Sequence variants of a nanobody designed against an MmcQ/YjbR family protein

The target was the MmcQ/YjbR family DNA-binding protein from Clostridiales bacterium.

Target sequence: MNPQEILDYCLTKPGAYLECPFGPEPICARVEGRIFAQVYPSRGWVTLKCEPVQGIIWREQYPQAVRHGYHCPLVQQPYNNTIHLDGMVENGLLLEMIRHSYNRALASLNRTARARVEKGDTAE

Starting nanobody, numbered sequentially rather than by an antibody scheme: QVQLQESGGGLVQPGGSLRLSCAASGSVASIFATGWYRQPPGKQREWVATIFSDGETRYADSVKGRFAISRDNAKNTVYLQMNDLKPEDTAVYYCNAKDNDGDSWGQGTQVTVSS

Backbone model:
């Protein structure tokens, strides 16, 4: 998948929107203020959240393509990977990684915010 | 949770300098980016500068070469040195910290550049 295809998939997630908080890149996908993807189109990278054990498994399976999160502080490294979009991580798995990251962002929301996203409710 | 306290704003003449400070407390080890945003009168808030946890810095084009962002880890404080200030730099300046849970904002400090 290329960076635009990743952004398009991120936008299919309920409540997802894009923002560029640091200039032209990364392009960040957010849900209720939580960042769940950071896409670097010029570099062909995407940073995604992960459960720590699953994150280790993916880095071990793809040691060249899946690395510790770019700009990630040490205490947050277990929870973030940067995936290089070099074709080694096949598309089906990459979509799974994006879904995984999105679901972790949802889990960090309070009950009301999460319910709003999951039901697709719009504020009045 | 991260709390931010800004200081250092004020009134300055064009060509002058100010140094803004942003002191962070709470879960500061989890912060991956700290930076400054500004809201000019009657305009939307805009990004100014960022320092990442690994020390890399980035600047908006409008402030490159005039502003410098830095960090003192012992004090958990991020600084914005603003030089060669212009009337268009007049704004409320907000400190922002980003972690896995989202954004934390300071209360803002007014910078006014007036001849």
């Amino acid at each position: 998948m290329n960076p635009q295809e990743i952004l398009d998939y991120c936008l299919t997630k309920p409540g997802a929107y894009l923002e560029c908080p640091f200039g032209p890149e990364p392009i960040c996908a957010r849900v209720e203020g939580r960042i769940f993807a950071q896409v670097y189109p010029s570099r062909g990278w995407v940073t995604l959240k992960c459960e720590p054990v699953q994150g280790i498994i993916w880095r071990e399976q793809y040691p060249q393509a899946v690395r510790h999160g770019y700009h990630c502080p040490l205490v947050q490294q277990p929870y973030n990977n940067t995936i290089h979009l070099d074709g080694m991580v096949e598309n089906g798995l990459l979509l799974e990684m994006i879904r995984h990251s999105y679901n972790r962002a949802l889990a960090s929301l309070n009950r009301t915010a999460r319910a709003r996203v999951e039901k697709g409710d719009t504020a009045e | 949770q991260v709390q931010l306290q800004e200081s250092g704003g004020g009134l300055v003449q064009p060509g002058g300098s100010l140094r803004l400070s942003c002191a962070a407390s709470g879960s500061v080890a989890s912060i991956f980016a700290t930076g400054w945003y500004r809201q000019p009168p009657g305009k939307q808030r805009e990004w100014v500068a960022t320092i990442f946890s690994d020390g890399e810095t980035r600047y908006a084009d409008s402030v490159k070469g005039r502003f410098a962002i830095s960090r003192d880890n012992a004090k958990n404080t991020v600084y914005l040195q603003m030089n060669d200030l212009k009337p268009e730099d007049t704004a409320v300046y907000y400190c922002n910290a980003k972690d896995n849970d989202g954004d934390s904002w300071g209360q803002g400090t007014q910078v006014t550049v007036s001849s």

All structures and binding effects described here were predicted by computation, not measured.

The first variant carried R58N in the binder's CDR2, where the arginine had hydrogen-bonded to the backbone of target E25. For this variant, predicted affinity improved, and it became the current lead. N58 only grazed target F22 through E25, while binder W47 gained packing against target P24 and binder A29 eased off target V75. A shorter side chain may have let the target loop settle against the framework.

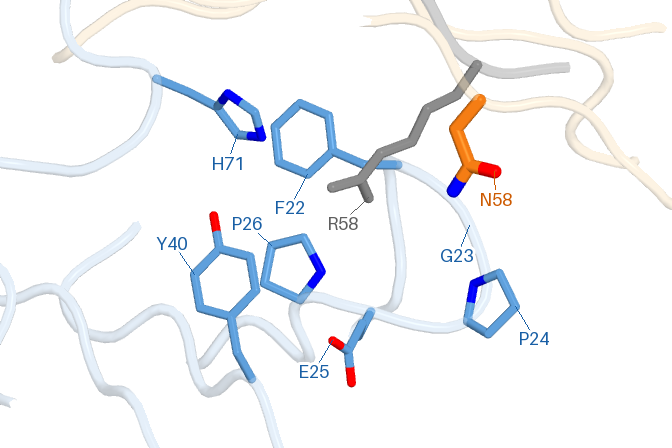
R58N near target F22 to P26, with the old side chain in gray, the new one in orange and target residues in blue. Here and below, any dashes link polar atoms that lie close in one sampled model; only those that persist from model to model count as bonds in the text.

F32I replaced a CDR1 ring that had rested against target F22, I35 and P73. Adding it was expected to weaken binding. I32 merely brushed target H71 and P73, and a new salt bridge from binder E56 to target R43 apparently did not offset the lost packing in this background.

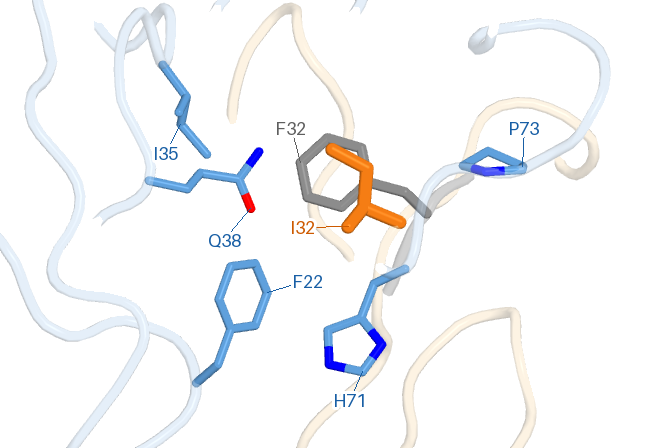
F32I with target F22, I35, H71 and P73.

N100F altered a CDR3 asparagine that had hydrogen-bonded to target K49 through its backbone, and had both bonded to and packed against target Q76. Computed affinity stood far below that of the current lead. The ring lay against target C72, Q76 and N80 but formed no hydrogen bonds, suggesting that packing alone was a poor exchange for polar anchoring.

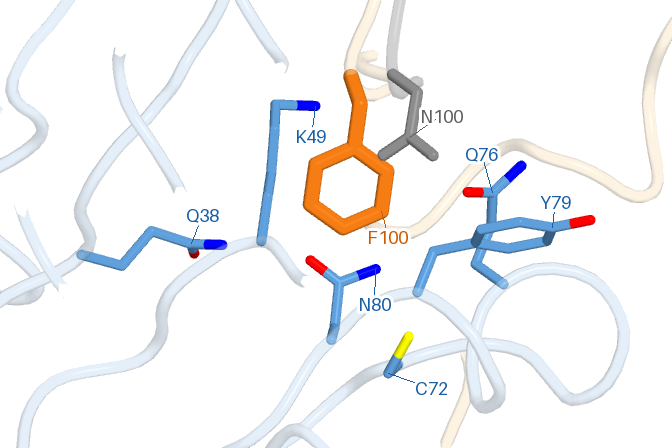
N100F with target K49, C72, Q76 and N80.

A29D placed an acid in CDR1, where alanine had lightly touched target P73 and V75. When it was introduced, the modelled complex was about as tight as before, and the change was not kept. D29 packed against V75, while binder F32 traded target F22 for C72 and Q76, so gains and losses may have cancelled.

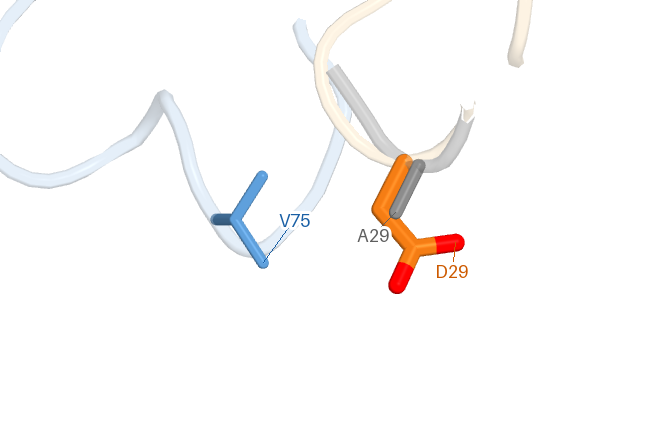
A29D with target V75.

N100D put an acid of similar size in place of the asparagine bonded to target K49 and Q76. For this variant, predicted affinity held roughly steady, leaving the current lead in place. D100 kept the backbone bond to K49 but let go of Q76, and binder A29 regained packing on target V75. The Q76 interaction therefore seemed dispensable here.

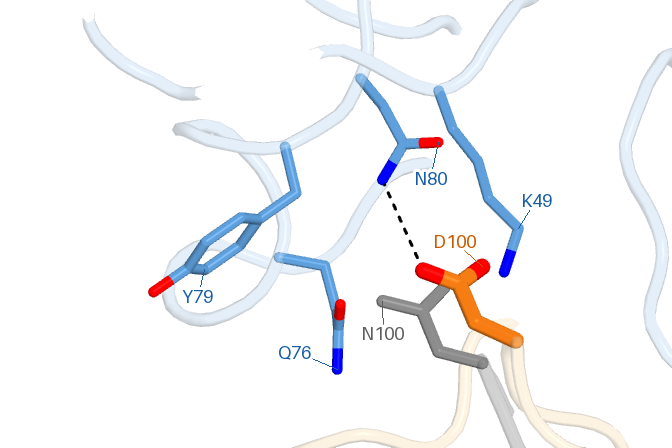
N100D with target K49, Q76, Y79 and N80.

F52H/N100D combined that change with replacement of a CDR2 ring lying against target F22 and H71. Adding the pair was predicted to make binding weaker. H52 kept the same partners, D100 formed a salt bridge with target K49 and binder E56 hydrogen-bonded to target H71, but binder T50 lost its packing on target F22. Since N100D alone was neutral, the more polar histidine was the likely cause.

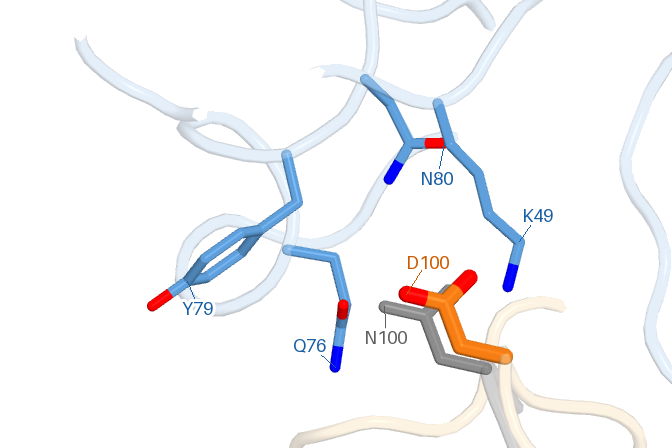
The N100D change of F52H/N100D, with target K49, Q76, Y79 and N80.

S30T added a methyl group to a CDR1 serine at the fringe of target P73, V75 and Q76. Computed affinity stood about level with that of the current lead, which was retained. T30 was just as loosely engaged, so the methyl probably found little to pack against.

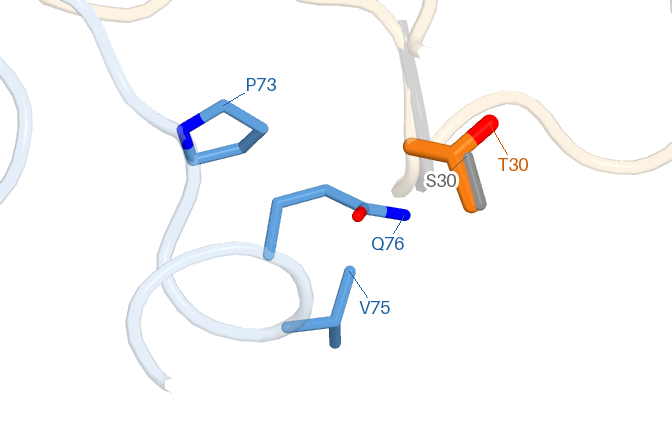
S30T with target P73, V75 and Q76.

I31W/F32L changed neighbors in CDR1: I31 had skimmed target P73, and F32 had packed against target F22, I35 and P73. With both introduced, the predicted complex was much weaker. W31 still only skimmed P73 and L32 made only glancing contacts, although binder D101 gained packing on target R34. The added bulk at 31 apparently did not replace the packing lost at 32.

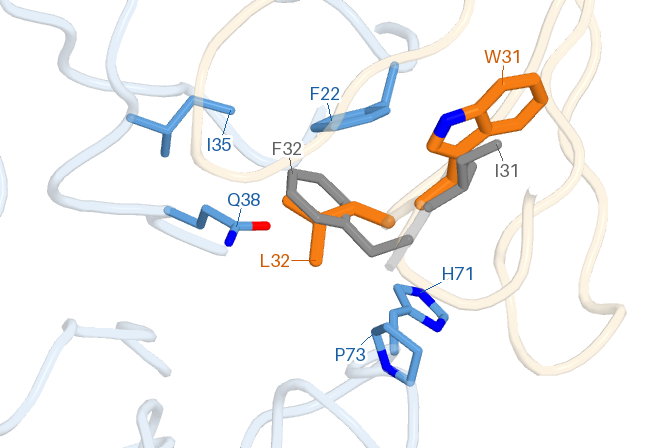
I31W/F32L with target F22, I35, H71 and P73.

F32N/S53F/N58V replaced the same ring along with S53, which had hydrogen-bonded to the backbone of target H71 and leaned on P73, and N58, which had grazed the target's F22 loop. For this variant, predicted affinity declined sharply. F53 packed against target C72 and P73 without the hydrogen bond, while N32 and V58 made little contact. Losses at both 32 and 53 plausibly contributed.

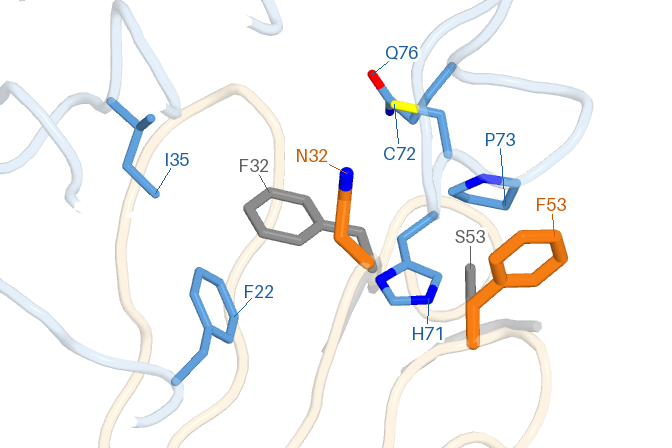
F32N and S53F with target F22, I35, H71, C72 and P73.

A29D/F32I/K98T joined the earlier CDR1 changes, beside target V75 and P73, to replacement of a CDR3 lysine that had rested on target P21 and F22, close to the positive target R30. Adding all three was expected to tighten binding, and this variant became the current lead. D29 packed against V75, I32 sat loosely and T98 still met F22. Removing repulsion from R30 was a plausible reason, since neither other change had helped alone, but K98T was never tested separately.

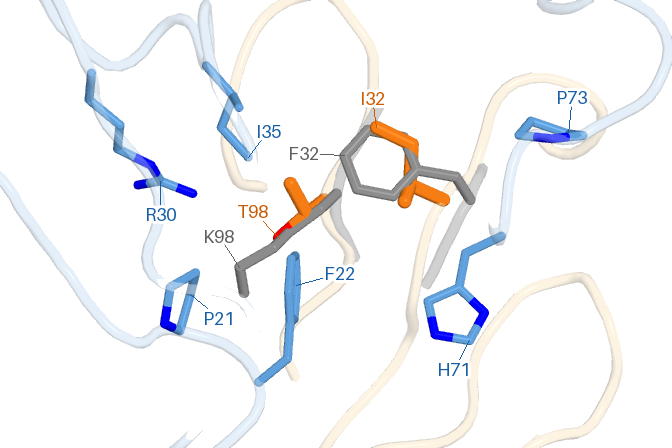
K98T and F32I with target P21, F22, R30, I35 and P73.

F52V/N58E removed the ring against target F22 and H71, together with an asparagine that now hydrogen-bonded to the backbone of target F22. Computed affinity stood far below that of the current lead. The binder could not be placed reliably on the target, so no contacts were available to explain the loss.

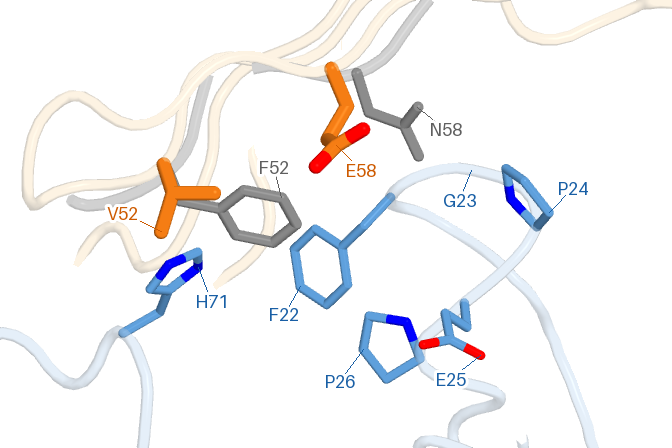
F52V/N58E with target F22 to P26 and H71.

A33D/D54L/D101W altered every CDR. A33 had packed against target F22, D54 had bonded to and rested on target H71, and D101 had lain against target R34, bonding to it through the binder backbone. With these changes, the predicted complex was much weaker, and its geometry was uncertain. Placing a charge beside F22 and removing acids near H71 and R34 could each have been costly.

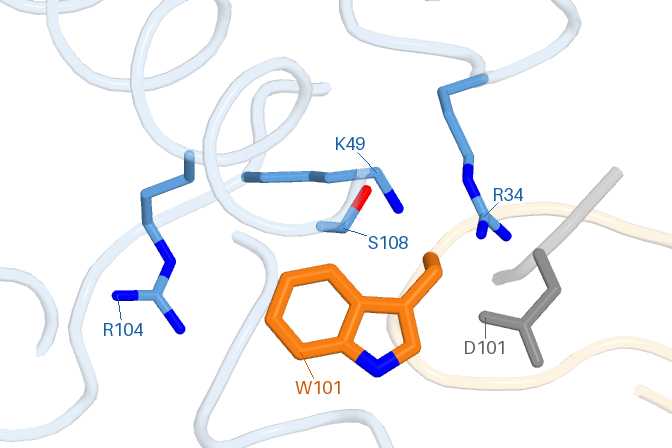
D101W with target R34, K49, R104 and S108.

F52Y/T98L enlarged two binder residues resting on target F22, the first of which also met target H71. For this variant, predicted affinity fell steeply. Y52 kept only H71, L98 reached target F22 and I35, and binder N58 lost its bond to the F22 backbone. Disturbance around F22 may have outweighed a new salt bridge between binder E56 and target R43.

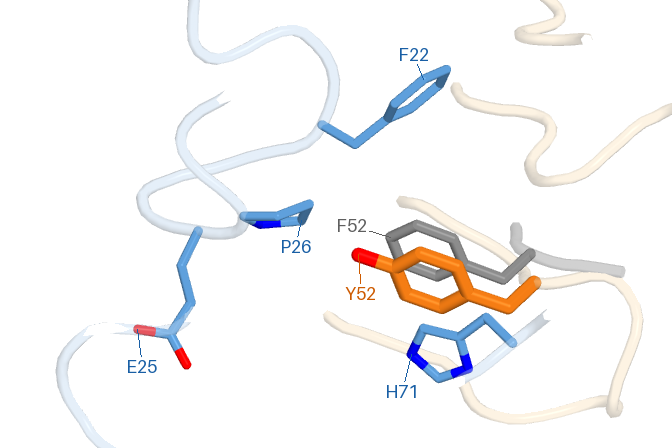
F52Y with target F22, E25, P26 and H71.

F52Y/N58S paired the same tyrosine with a shortening of the asparagine bonded to the target F22 backbone. Adding them was expected to weaken binding greatly. S58 lost that bond, yet Y52 retained target F22 and H71, binder I32 and T50 gained interactions with F22, and binder N100 formed a backbone bond with target I35. These contacts did not explain the result, although both tyrosine variants were consistent with a poorly tolerated hydroxyl at 52.

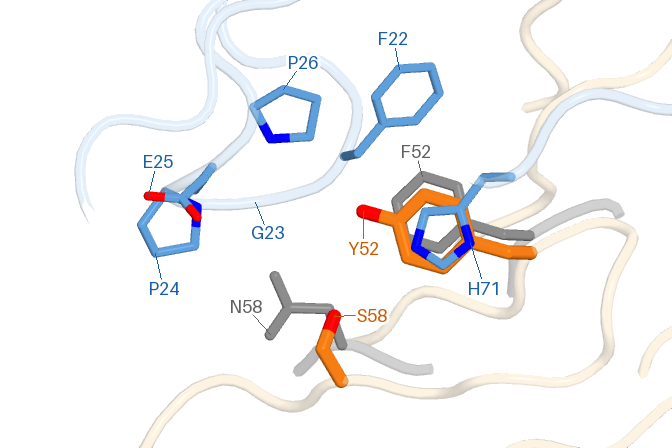
F52Y/N58S with target F22 to P26 and H71.

F52T/N58L/D101Q changed the ring on target F22 and H71, the asparagine bonded to F22 and the acid beside target R34. Computed affinity stood far below that of the current lead. No dependable binding arrangement emerged, so the cause remained open, though loss of the ring at 52 was again a candidate.

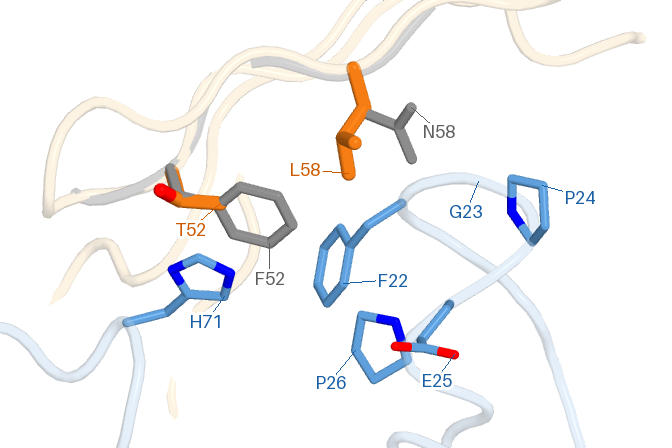
N58L and F52T, with the variant laid onto the earlier design's pose, beside target F22 to P26 and H71.

A33G/N100F removed a CDR1 methyl that had packed against target F22 and replaced the CDR3 asparagine, then hydrogen-bonded to target Q76. When the pair was introduced, the modelled complex was much tighter, and the variant became the current lead. F100 nestled among target I35, K49, C72, Q76 and N80, and its backbone bonded to that of I35. G33 scarcely met target F22, but binder I32 now packed against it, and binder T50 took over from N58 in bonding to its backbone. Binder F52 also reached target P26. Because N100F had been very unfavorable earlier, the glycine, the intervening A29D/F32I/K98T changes or both may have let the ring fit while its backbone stayed anchored.

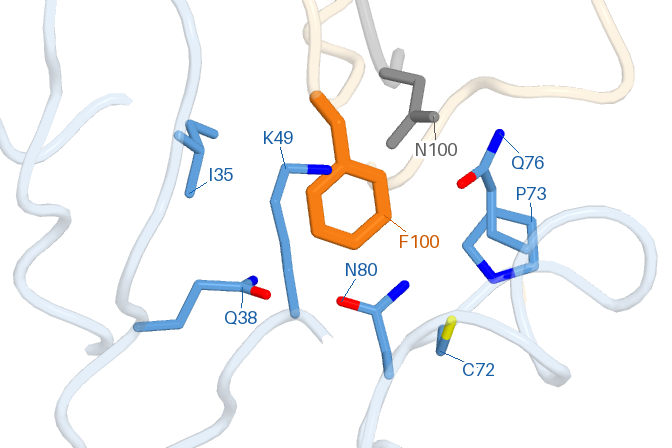
N100F with target I35, K49, C72, Q76 and N80.

T50L replaced the CDR2 threonine that both rested on target F22 and bonded to its backbone. For this variant, predicted affinity declined. Leucine kept the packing but had no hydroxyl to supply the bond, and binder F52 slipped off target P26. The site thus appeared to suit a small polar side chain.

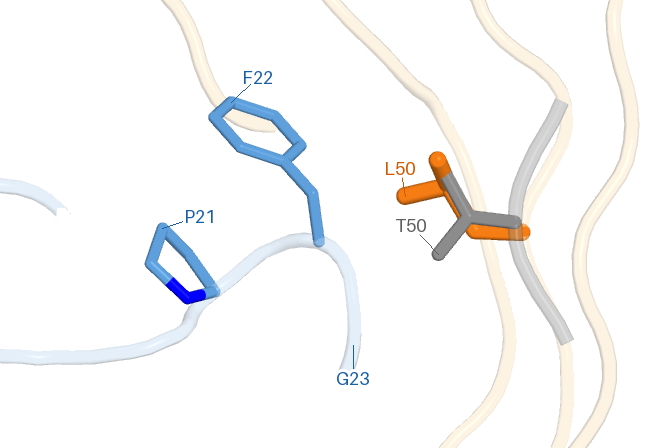
T50L with target P21, F22 and G23.

F100Y added a hydroxyl to the ring seated among target I35, K49, C72, Q76 and N80. It was expected to make little difference to binding and was not kept. Y100 preserved the backbone bond and all the packing except that with K49, suggesting that either ring could fill the site.

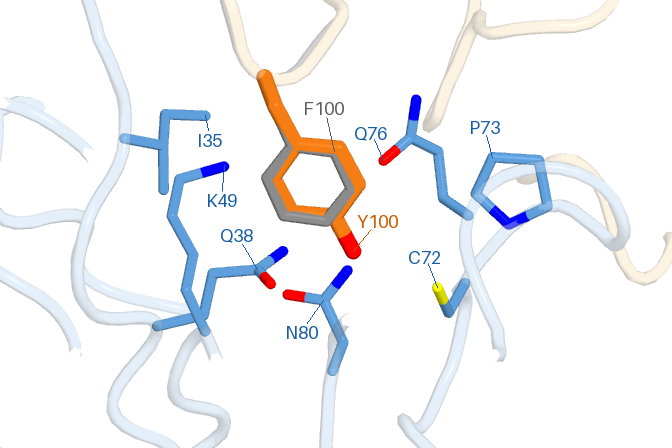
F100Y with target I35, K49, C72, Q76 and N80.

D103R reversed the charge of a CDR3 aspartate that had formed a salt bridge with target R30 while lying near the negative target E19. Computed affinity stood below that of the current lead. R103 paired with E19 and packed against it and target P21, but the R30 bridge was gone and binder F100 lost packing on target K49. Pairing with R30 seemed the more valuable option.

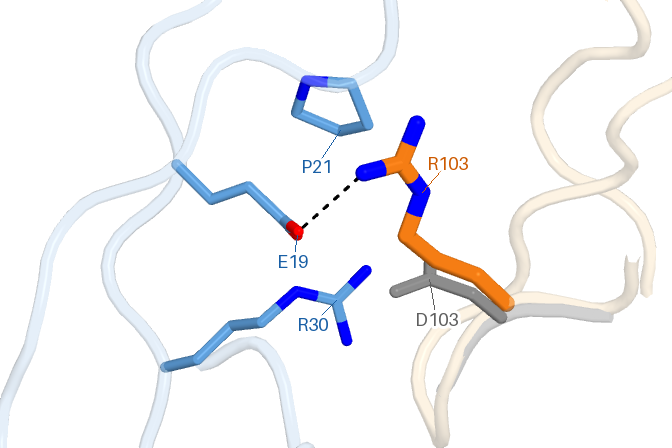
D103R with target E19, P21 and R30.

The best design overall carried A29D/F32I/A33G/R58N/K98T/N100F. It was predicted to bind far better than the starting nanobody, and its interface was modelled with confidence.

Final sequence: QVQLQESGGGLVQPGGSLRLSCAASGSVDSIIGTGWYRQPPGKQREWVATIFSDGETNYADSVKGRFAISRDNAKNTVYLQMNDLKPEDTAVYYCNATDFDGDSWGQGTQVTVSS

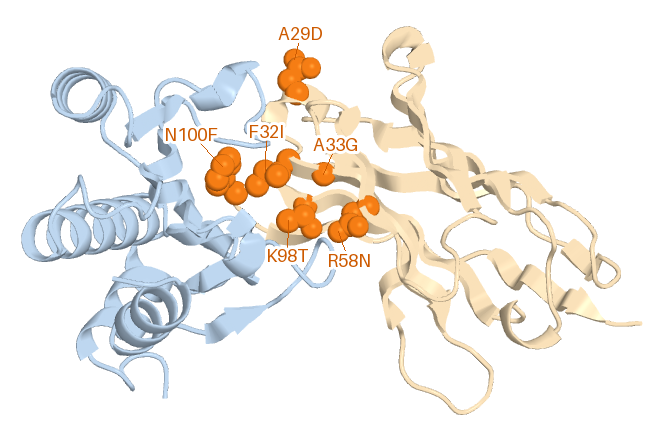
The final complex, with the target in pale blue, the binder in pale orange and side chains that differ from the start as orange spheres.

Taken together, the predictions favored a binder that surrounded target F22 with I32, W47, T50, F52 and T98, while Y37 and T50 hydrogen-bonded to the backbone of that target loop. They favored phenylalanine at binder position 52, threonine over leucine at 50 and asparagine over arginine at 58. Polar binder residues S53, D54 and E56 held the region around target H71, although none was varied alone. An aromatic ring at binder position 100 suited the site between target I35 and Q76, but only in the background containing G33 and A29D/F32I/K98T. Near target R30 and R34, the preferred binder had a neutral residue at 98 and acids at 101 and 103.

The predictions disfavored every variant that replaced binder F52, a positive charge at 103, and removal of the ring at 32 without compensating changes. Single changes at the peripheral binder positions 29 and 30 offered little. Because F32I and N100F each lowered predicted affinity alone yet belonged to the best design, the predictions also favored judging such changes in combination.